# Designing a minibinder against YkuV

The target is the thiol-disulfide oxidoreductase YkuV.

Target sequence: MRLRTPMPELPEATTWYNSEPLTKEDLIGNKPTLIHFWSVSCGMCKEAMPNVNEFRDEYRDDLNVIAVHMPRSEKDLDLDQIQEVAKEHGITQPIYVDNRHALTDAFDNQYVPAYYVFDEEGNLRHFQAGGGGMKMLRKRVNRVLGLNQK

Starting binder sequence: MSEEDLEEIEEILEEFGISDLEEHLRRAFREARKAAEELGIPPLPEELLEEAAVKVIMGNFGEAEEVVRNYLGDRVSDEQLHRLARDLYRRLLE

Predicted starting complex, target first:
């Protein structure tokens, strides 16, 4: 997904956890949005999740955060396991369950963990994928929030 | 490397307090070689190490790993690649 590209529409999820279904319209106009892809089978995702949770909690009023569960195998399709692992790792933001890869394909996402930072107009300002780099993610999120001062 | 990529790199480096793009890229190449050697990764072509380092600076860690994996195949493990990307990030940006 190229920088400055508009956020895709959110197709019908397999299910949502922690919220009612959300649309692109719900996310645009007020706040920047962090959409991050994870999987129950992804160790690097789990290792990074405390930092994502910190961003979510620190910027709760100013940043939309959506967790997209992207299965990598048939074992990753288990809804009970997705819910259990999400609880275990403190994933309390809205969870879009993507068992059919509808949103994965719309983003052309190739990796977990992956992080997409959209400005309040819904245009992509940062893409980051792979383990590590949480300080970078914070700086790029701060930029779209207008918090990166001298 | 595209003009958009250079602009993003400059923004990222500025956010980390790094003002000299050319000097930092030269350092990035040296650090990539050192990190690979310390992890026991077989020797890599200079151009490949430069590509991997640039991808790490941009936050494209999975792509950096894939570049190296495509060249080395079974001569490198996934764990070595994950550690390479993490070590490069720390050396170049932290």

All structures and outcomes here are computed predictions, so real binding may differ.

## Glu15Trp

Glu15, on the binder's first helix, forms salt bridges with target Arg140 and Arg143 and a backbone hydrogen bond to Lys139. What happens when it becomes tryptophan?

Predicted affinity decreases sharply, and the starting design remains the current lead. The variant cannot be placed reliably on the target. Presumably a bulky, uncharged ring is a poor substitute for an acid beside these arginines.

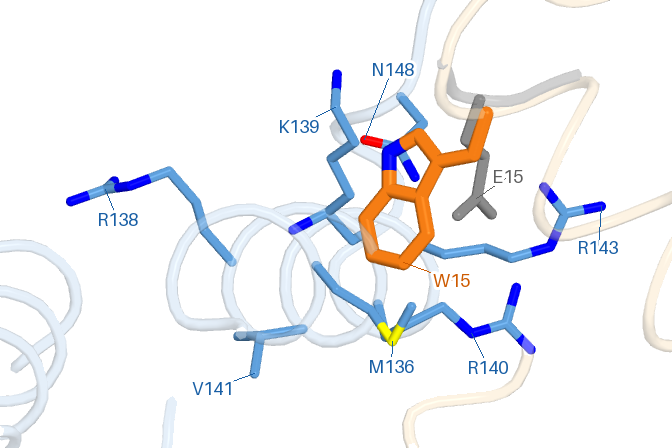
Glu15Trp is laid onto the earlier design's pose, with the old side chain gray, the new one orange, and target residues including Lys139, Arg140 and Arg143 blue. Dashes in these pictures mark polar contacts in a single prediction; a bond that most other predictions lack is treated as absent in the text.

## Gly62Ile

Binder Gly62, in helix 4, shares a backbone hydrogen bond with target Ala129. What does an isoleucine side chain do here?

The mutation is predicted to be harmless but brings no advantage, so it is not kept. Ile62 preserves the hydrogen bond and adds contact with target Tyr111, Ala129 and Gly130. Extra contact alone is apparently not enough to improve a design.

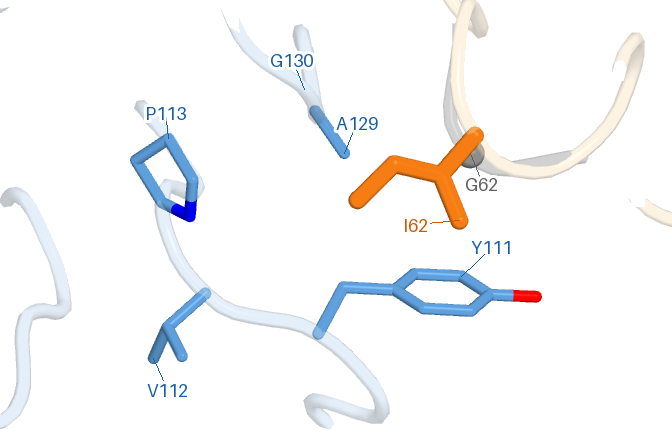
Gly62Ile is shown with target Tyr111, Ala129 and Gly130.

## Tyr89Ser

In helix 5, binder Tyr89 rests against target Gly133 and Met136 and hydrogen-bonds to the Met136 backbone. How does serine, another hydroxyl-bearing residue, compare?

Serine is expected to hurt, and tyrosine stays. No dependable bound arrangement emerges for this variant. Serine is probably too short to reach the same backbone, and it has no ring to cover the nearby surface.

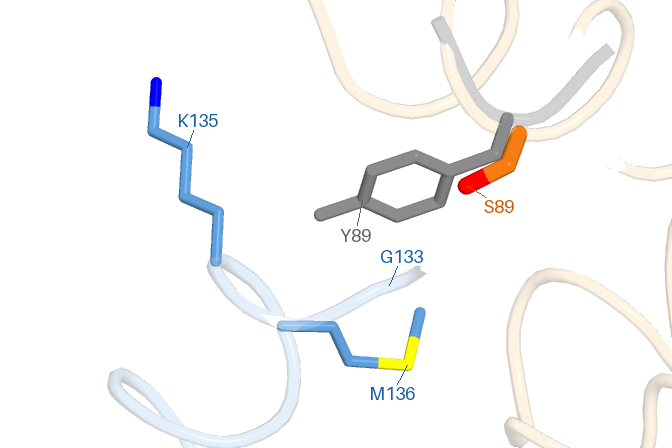
Tyr89Ser is overlaid on the earlier design's pose beside target Gly133, Lys135 and Met136.

## Glu63Gly

Binder Glu63, in helix 4, lies against target Tyr111. What follows when glycine removes that side chain?

Predicted affinity increases greatly, and this variant becomes the current lead. Gly63 only grazes Tyr111. Elsewhere, binder Asp5 and Glu8 gain salt bridges to target Arg2, while binder Arg86 loses its bridge to target Glu47. The glutamate may have been an awkward neighbor for the aromatic ring, though the contacts do not settle the cause.

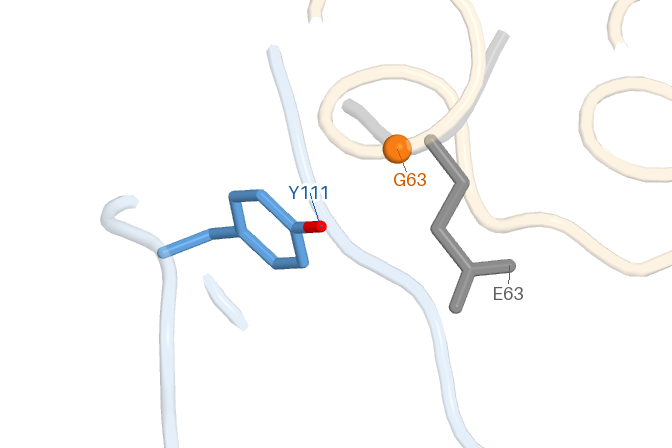
Glu63Gly appears next to target Tyr111.

## Phe16Asp

Phe16, in binder helix 1, sits against target Met136 and Lys139. With so many basic residues nearby, how does aspartate fare?

It is predicted to be harmful and is dropped. Asp16 does form salt bridges with target Lys139, Arg140 and Arg143, but the Met136 contact disappears, and binder Glu11 loses its bridges to target Arg125 and Arg140. The new acid seems to give up nonpolar packing only to compete for partners already in use.

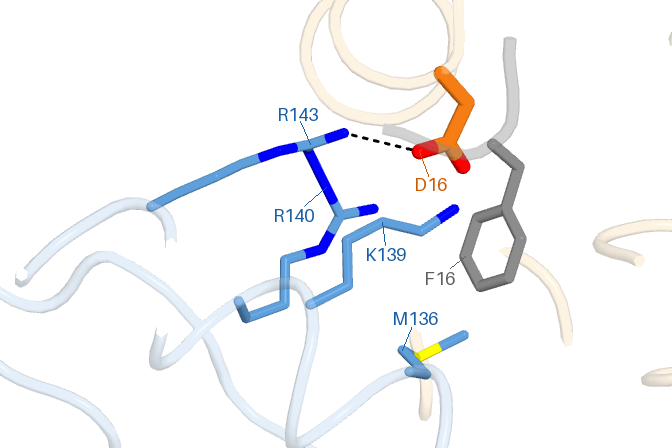
Phe16Asp is drawn with target Met136, Lys139, Arg140 and Arg143.

## Glu15Asp

In the current lead, Glu15 lies along target Lys139, Arg140 and Arg143, bridges to both arginines and hydrogen-bonds to Asn148. What if this acid is one carbon shorter?

The mutation is expected to help a great deal and joins the current lead. Asp15 keeps the salt bridges and the Lys139 contact, and trades the Asn148 bond for a backbone hydrogen bond to Lys139. Binder Glu11 and Ile12 settle against target Arg143 and Arg140, respectively, although binder Asp5 and Glu8 let go of target Arg2. The shorter acid may let helix 1 sit more snugly while preserving its charge pairing.

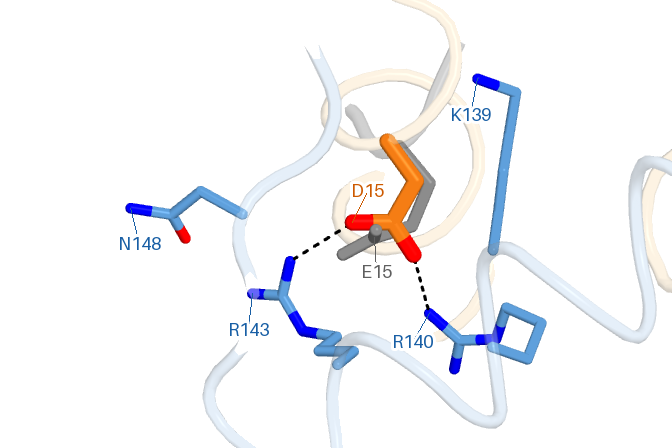
Glu15Asp is shown among target Lys139, Arg140, Arg143 and Asn148.

## Leu93Phe

Near the end of helix 5, binder Leu93 only just reaches target Met136. What difference does phenylalanine make?

Predicted affinity increases, so Phe93 is carried forward with Gly63 and Asp15. The ring makes firm contact with Met136, and the bridge from binder Arg86 to target Glu47 returns. Aromatic rings pair well with methionine, and this one likely fills space that leucine leaves open.

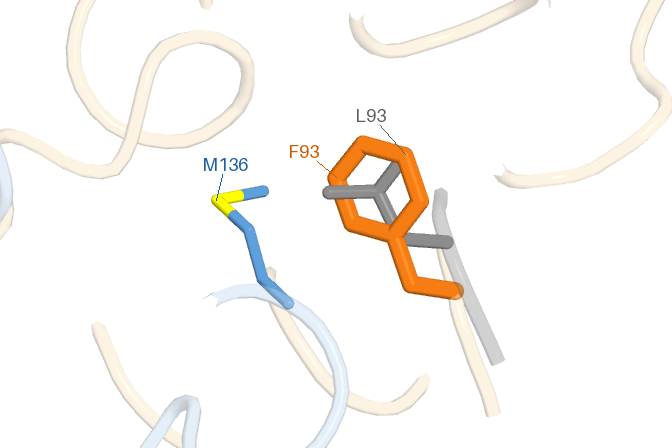
Leu93Phe appears beside target Met136.

## Phe16Val

Binder Phe16 now contacts target Lys135, Met136 and Lys139. How does the smaller, still nonpolar valine compare?

It is predicted to be very harmful, and the current lead stands. Val16 reaches only Met136, and binder Ile12, Asp15 and Phe61 lose packing against target Arg140, Lys139 and Gln128, respectively. Being nonpolar seems insufficient here without the reach to span the methionine and the lysines beside it.

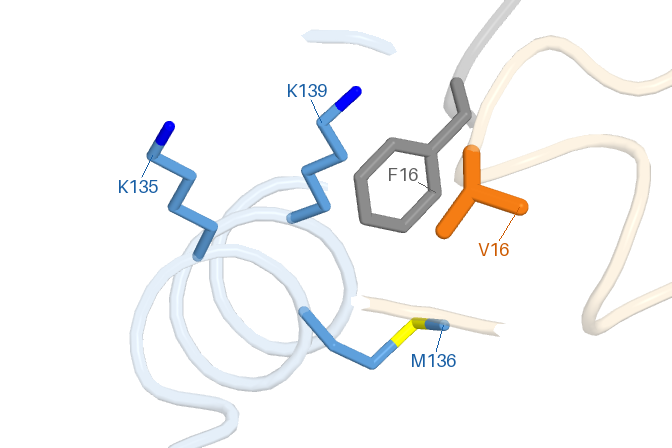
Phe16Val is drawn with target Lys135, Met136 and Lys139.

## Glu11Tyr

From helix 1, binder Glu11 forms salt bridges with target Arg4, Arg125, Arg140 and Arg143, and also leans on Arg143. What does tyrosine do among these arginines?

Predicted affinity decreases, so glutamate is retained. Tyr11 still lies against Arg143 but cannot form salt bridges. Binder Glu8 picks up target Arg4 and Arg140, which apparently does not make up for losing an acid at the center of the cluster.

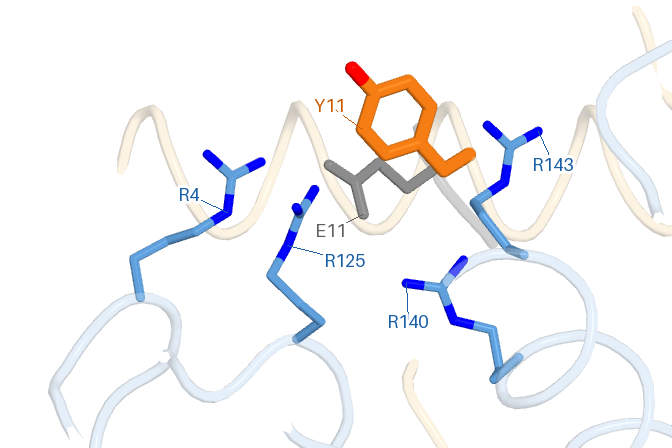
Glu11Tyr is shown with target Arg4, Arg125, Arg140 and Arg143.

## Val56Trp

Binder Val56, in helix 3, has only glancing contact with target Met136. What comes of putting a much larger tryptophan there?

The change is expected to hurt and is left out. Trp56 engages Met136 no better, and binder Arg86 loses its bridge to target Glu47. These contacts explain little; perhaps the large ring crowds the binder's own helices.

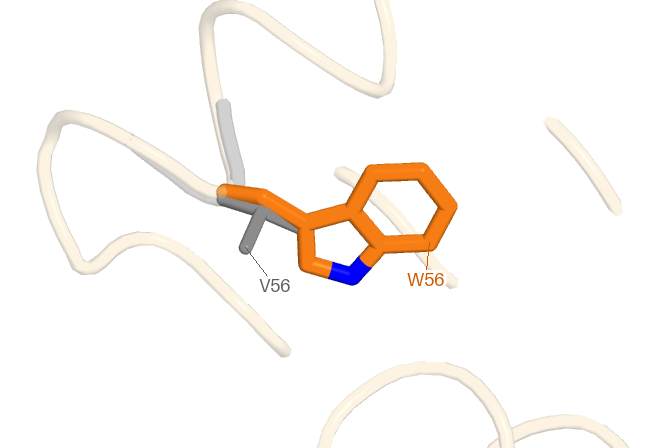
Val56Trp is shown with no target residue close enough to be drawn.

## Glu66Gln

Glu66, in binder helix 4, hydrogen-bonds to target Tyr111. Does it matter if the acid becomes a neutral amide?

Predicted affinity is about the same, and the current lead is unchanged. Gln66 merely brushes Tyr111, and the bridges from binder Glu11 to target Arg4 and from binder Arg86 to target Glu47 disappear. This suggests that these particular interactions contribute little.

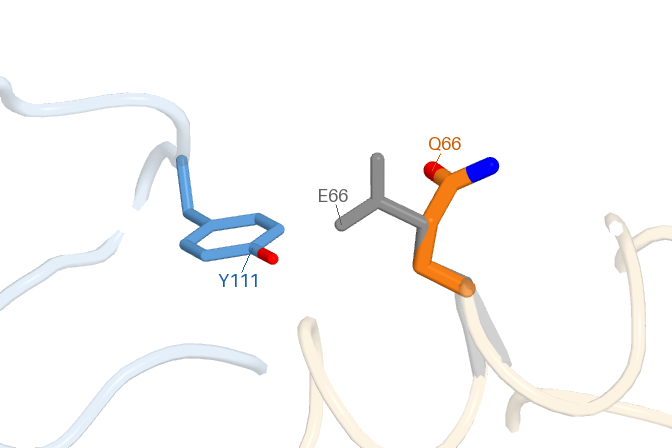
Glu66Gln appears with target Tyr111.

## Phe93Glu

Binder Phe93 lies against target Met136, next to the positively charged Lys135. How does glutamate fare in its place?

A large decrease in predicted affinity follows, and phenylalanine stays. Glu93 contacts Lys135 instead of Met136, without forming a salt bridge, and binder Arg86 separates from target Glu47. The likely cost is the loss of nonpolar cover over the methionine.

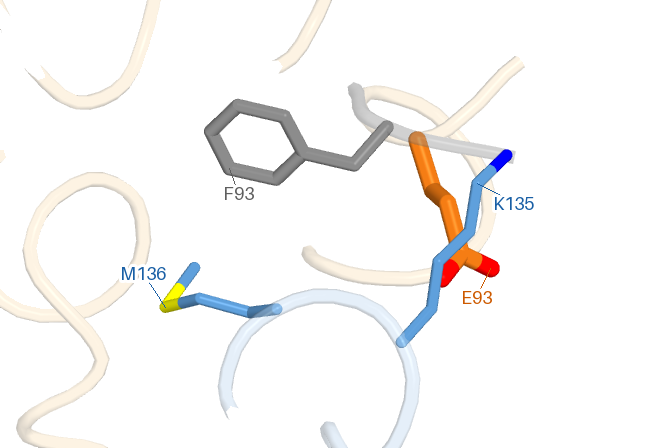
Phe93Glu is drawn beside target Lys135 and Met136.

## His82Glu

Earlier in helix 5, binder His82 rests on target Met44. What does glutamate do beside this methionine?

It is predicted to be harmless, with no gain, and is not adopted. Glu82 hardly reaches Met44, and binder Glu11 and Arg86 lose their bridges to target Arg4 and Glu47, respectively. Met44 appears to matter much less than Met136.

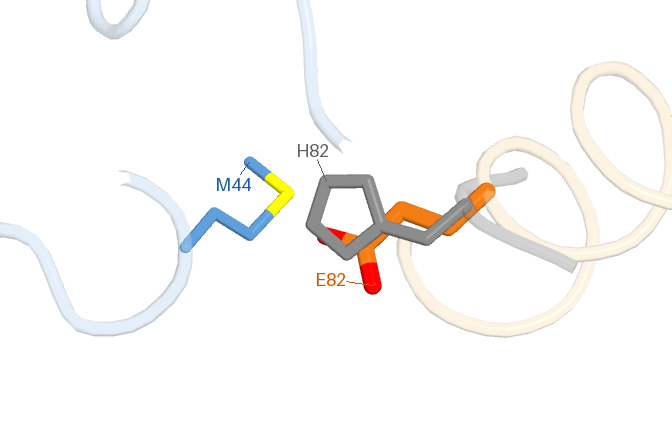
His82Glu is shown next to target Met44.

## Phe16Asp alongside Asp15 and Phe93

Binder Phe16 spans target Lys135, Met136 and Lys139. Does aspartate behave differently here now that the current lead carries Asp15 and Phe93?

This time it is expected to hurt severely, and it is again discarded. Asp16 bridges to target Lys139 and Arg140 but leaves Met136, while binder Glu11 loses its hold on target Arg140 and Arg143. Phe93 apparently cannot stand in for the missing ring, and the added acid again seems to displace existing charge pairs.

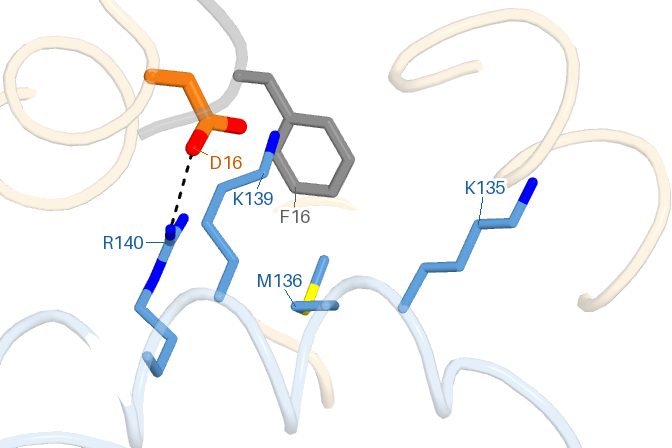
Phe16Asp appears with target Lys135, Met136, Lys139 and Arg140.

## Glu7Gly

Binder Glu7, early in helix 1, forms a salt bridge with target Arg4. What is the effect of cutting it back to glycine?

Predicted affinity hardly moves, and the current lead keeps Glu7. Gly7 has no consistent contact with the target, and binder Arg86 loses its bridge to target Glu47. The Arg4 pairing is probably peripheral, where water can readily replace a lost partner.

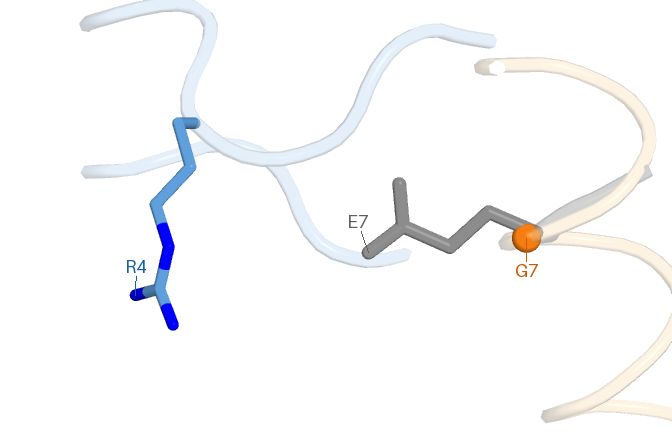
Glu7Gly is drawn with target Arg4.

## Glu11Trp

Binder Glu11 pairs with target Arg4, Arg125, Arg140 and Arg143. How does tryptophan, whose broad ring can stack against arginine, compare?

The mutation is predicted to be harmful and is not carried forward. Trp11 only skims Arg4, Arg140 and Arg143. Together with the tyrosine variant, this suggests that the site needs negative charge more than aromatic surface.

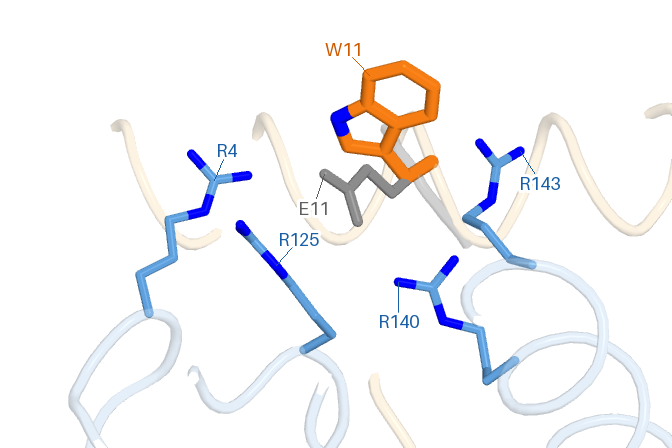
Glu11Trp is shown among target Arg4, Arg125, Arg140 and Arg143.

## Glu14Asp

In helix 1, binder Glu14 bridges to target Arg143 and Lys150. What does shortening this acid do?

It is expected neither to help nor to hurt, so Glu14 remains. Asp14 keeps Arg143 and loses Lys150, which implies that the lysine bridge is dispensable. The same substitution has a very different predicted effect at neighboring position 15.

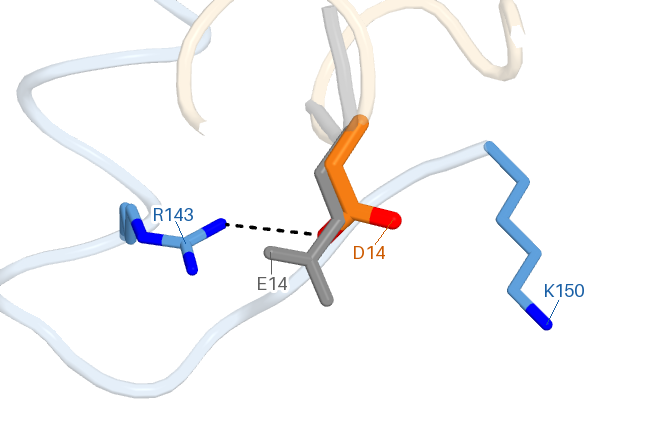
Glu14Asp appears beside target Arg143 and Lys150.

## Phe93Val

Binder Phe93 covers target Met136 with its ring. What happens with a compact, nonpolar valine?

Predicted affinity decreases, and the current lead holds. Val93 still contacts Met136, while binder Glu94 gains contact with target Lys135 and binder Arg86 loses target Glu47. Valine probably covers less of the methionine, which fits phenylalanine also outranking leucine here.

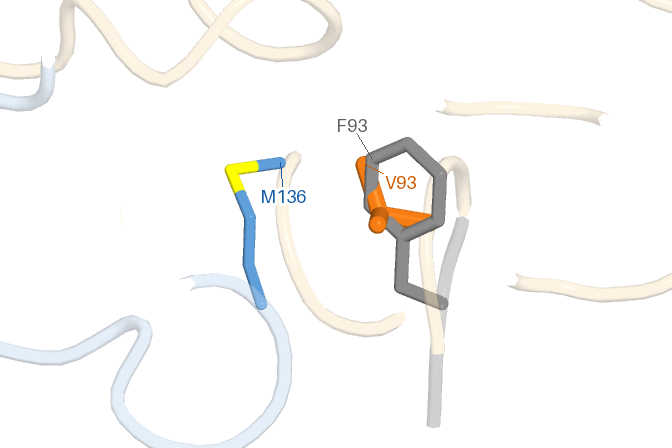
Phe93Val is drawn next to target Met136.

## Glu15Asp + Glu63Gly + Leu93Phe

The best design overall carries Glu15Asp + Glu63Gly + Leu93Phe. Its predicted affinity is far higher than that of the start, and its interface is modelled with confidence.

Final binder sequence: MSEEDLEEIEEILEDFGISDLEEHLRRAFREARKAAEELGIPPLPEELLEEAAVKVIMGNFGGAEEVVRNYLGDRVSDEQLHRLARDLYRRLFE

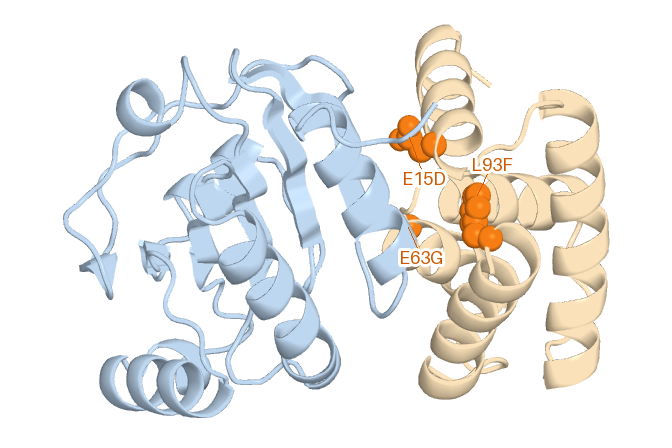
The whole final complex shows the target in pale blue and the binder in pale orange, with side chains that differ from the start as orange spheres.

What, then, does YkuV want from a binder? The predictions favor well-placed acids facing target Arg140 and Arg143, with glutamate at binder position 11 and the shorter aspartate at 15. Around target Met136 they favor large aromatic side chains, supplied by binder Phe16, Tyr89 and Phe93. Beside target Tyr111, they prefer glycine to glutamate at binder position 63. Binder Gly59, Phe61 and Gly62 also make backbone hydrogen bonds with target Ala129, although no variant isolates their value.

Binder positions 7, 14, 62, 66 and 82 tolerate the mutations tried without gaining from them. The predictions argue against aromatic rings in place of the acids at 11 and 15, against small or acidic residues at 16 and 93, and against serine at 89 or tryptophan at 56. Above all, they favor keeping each chemistry with its own partner: acids at the arginine cluster and rings around Met136.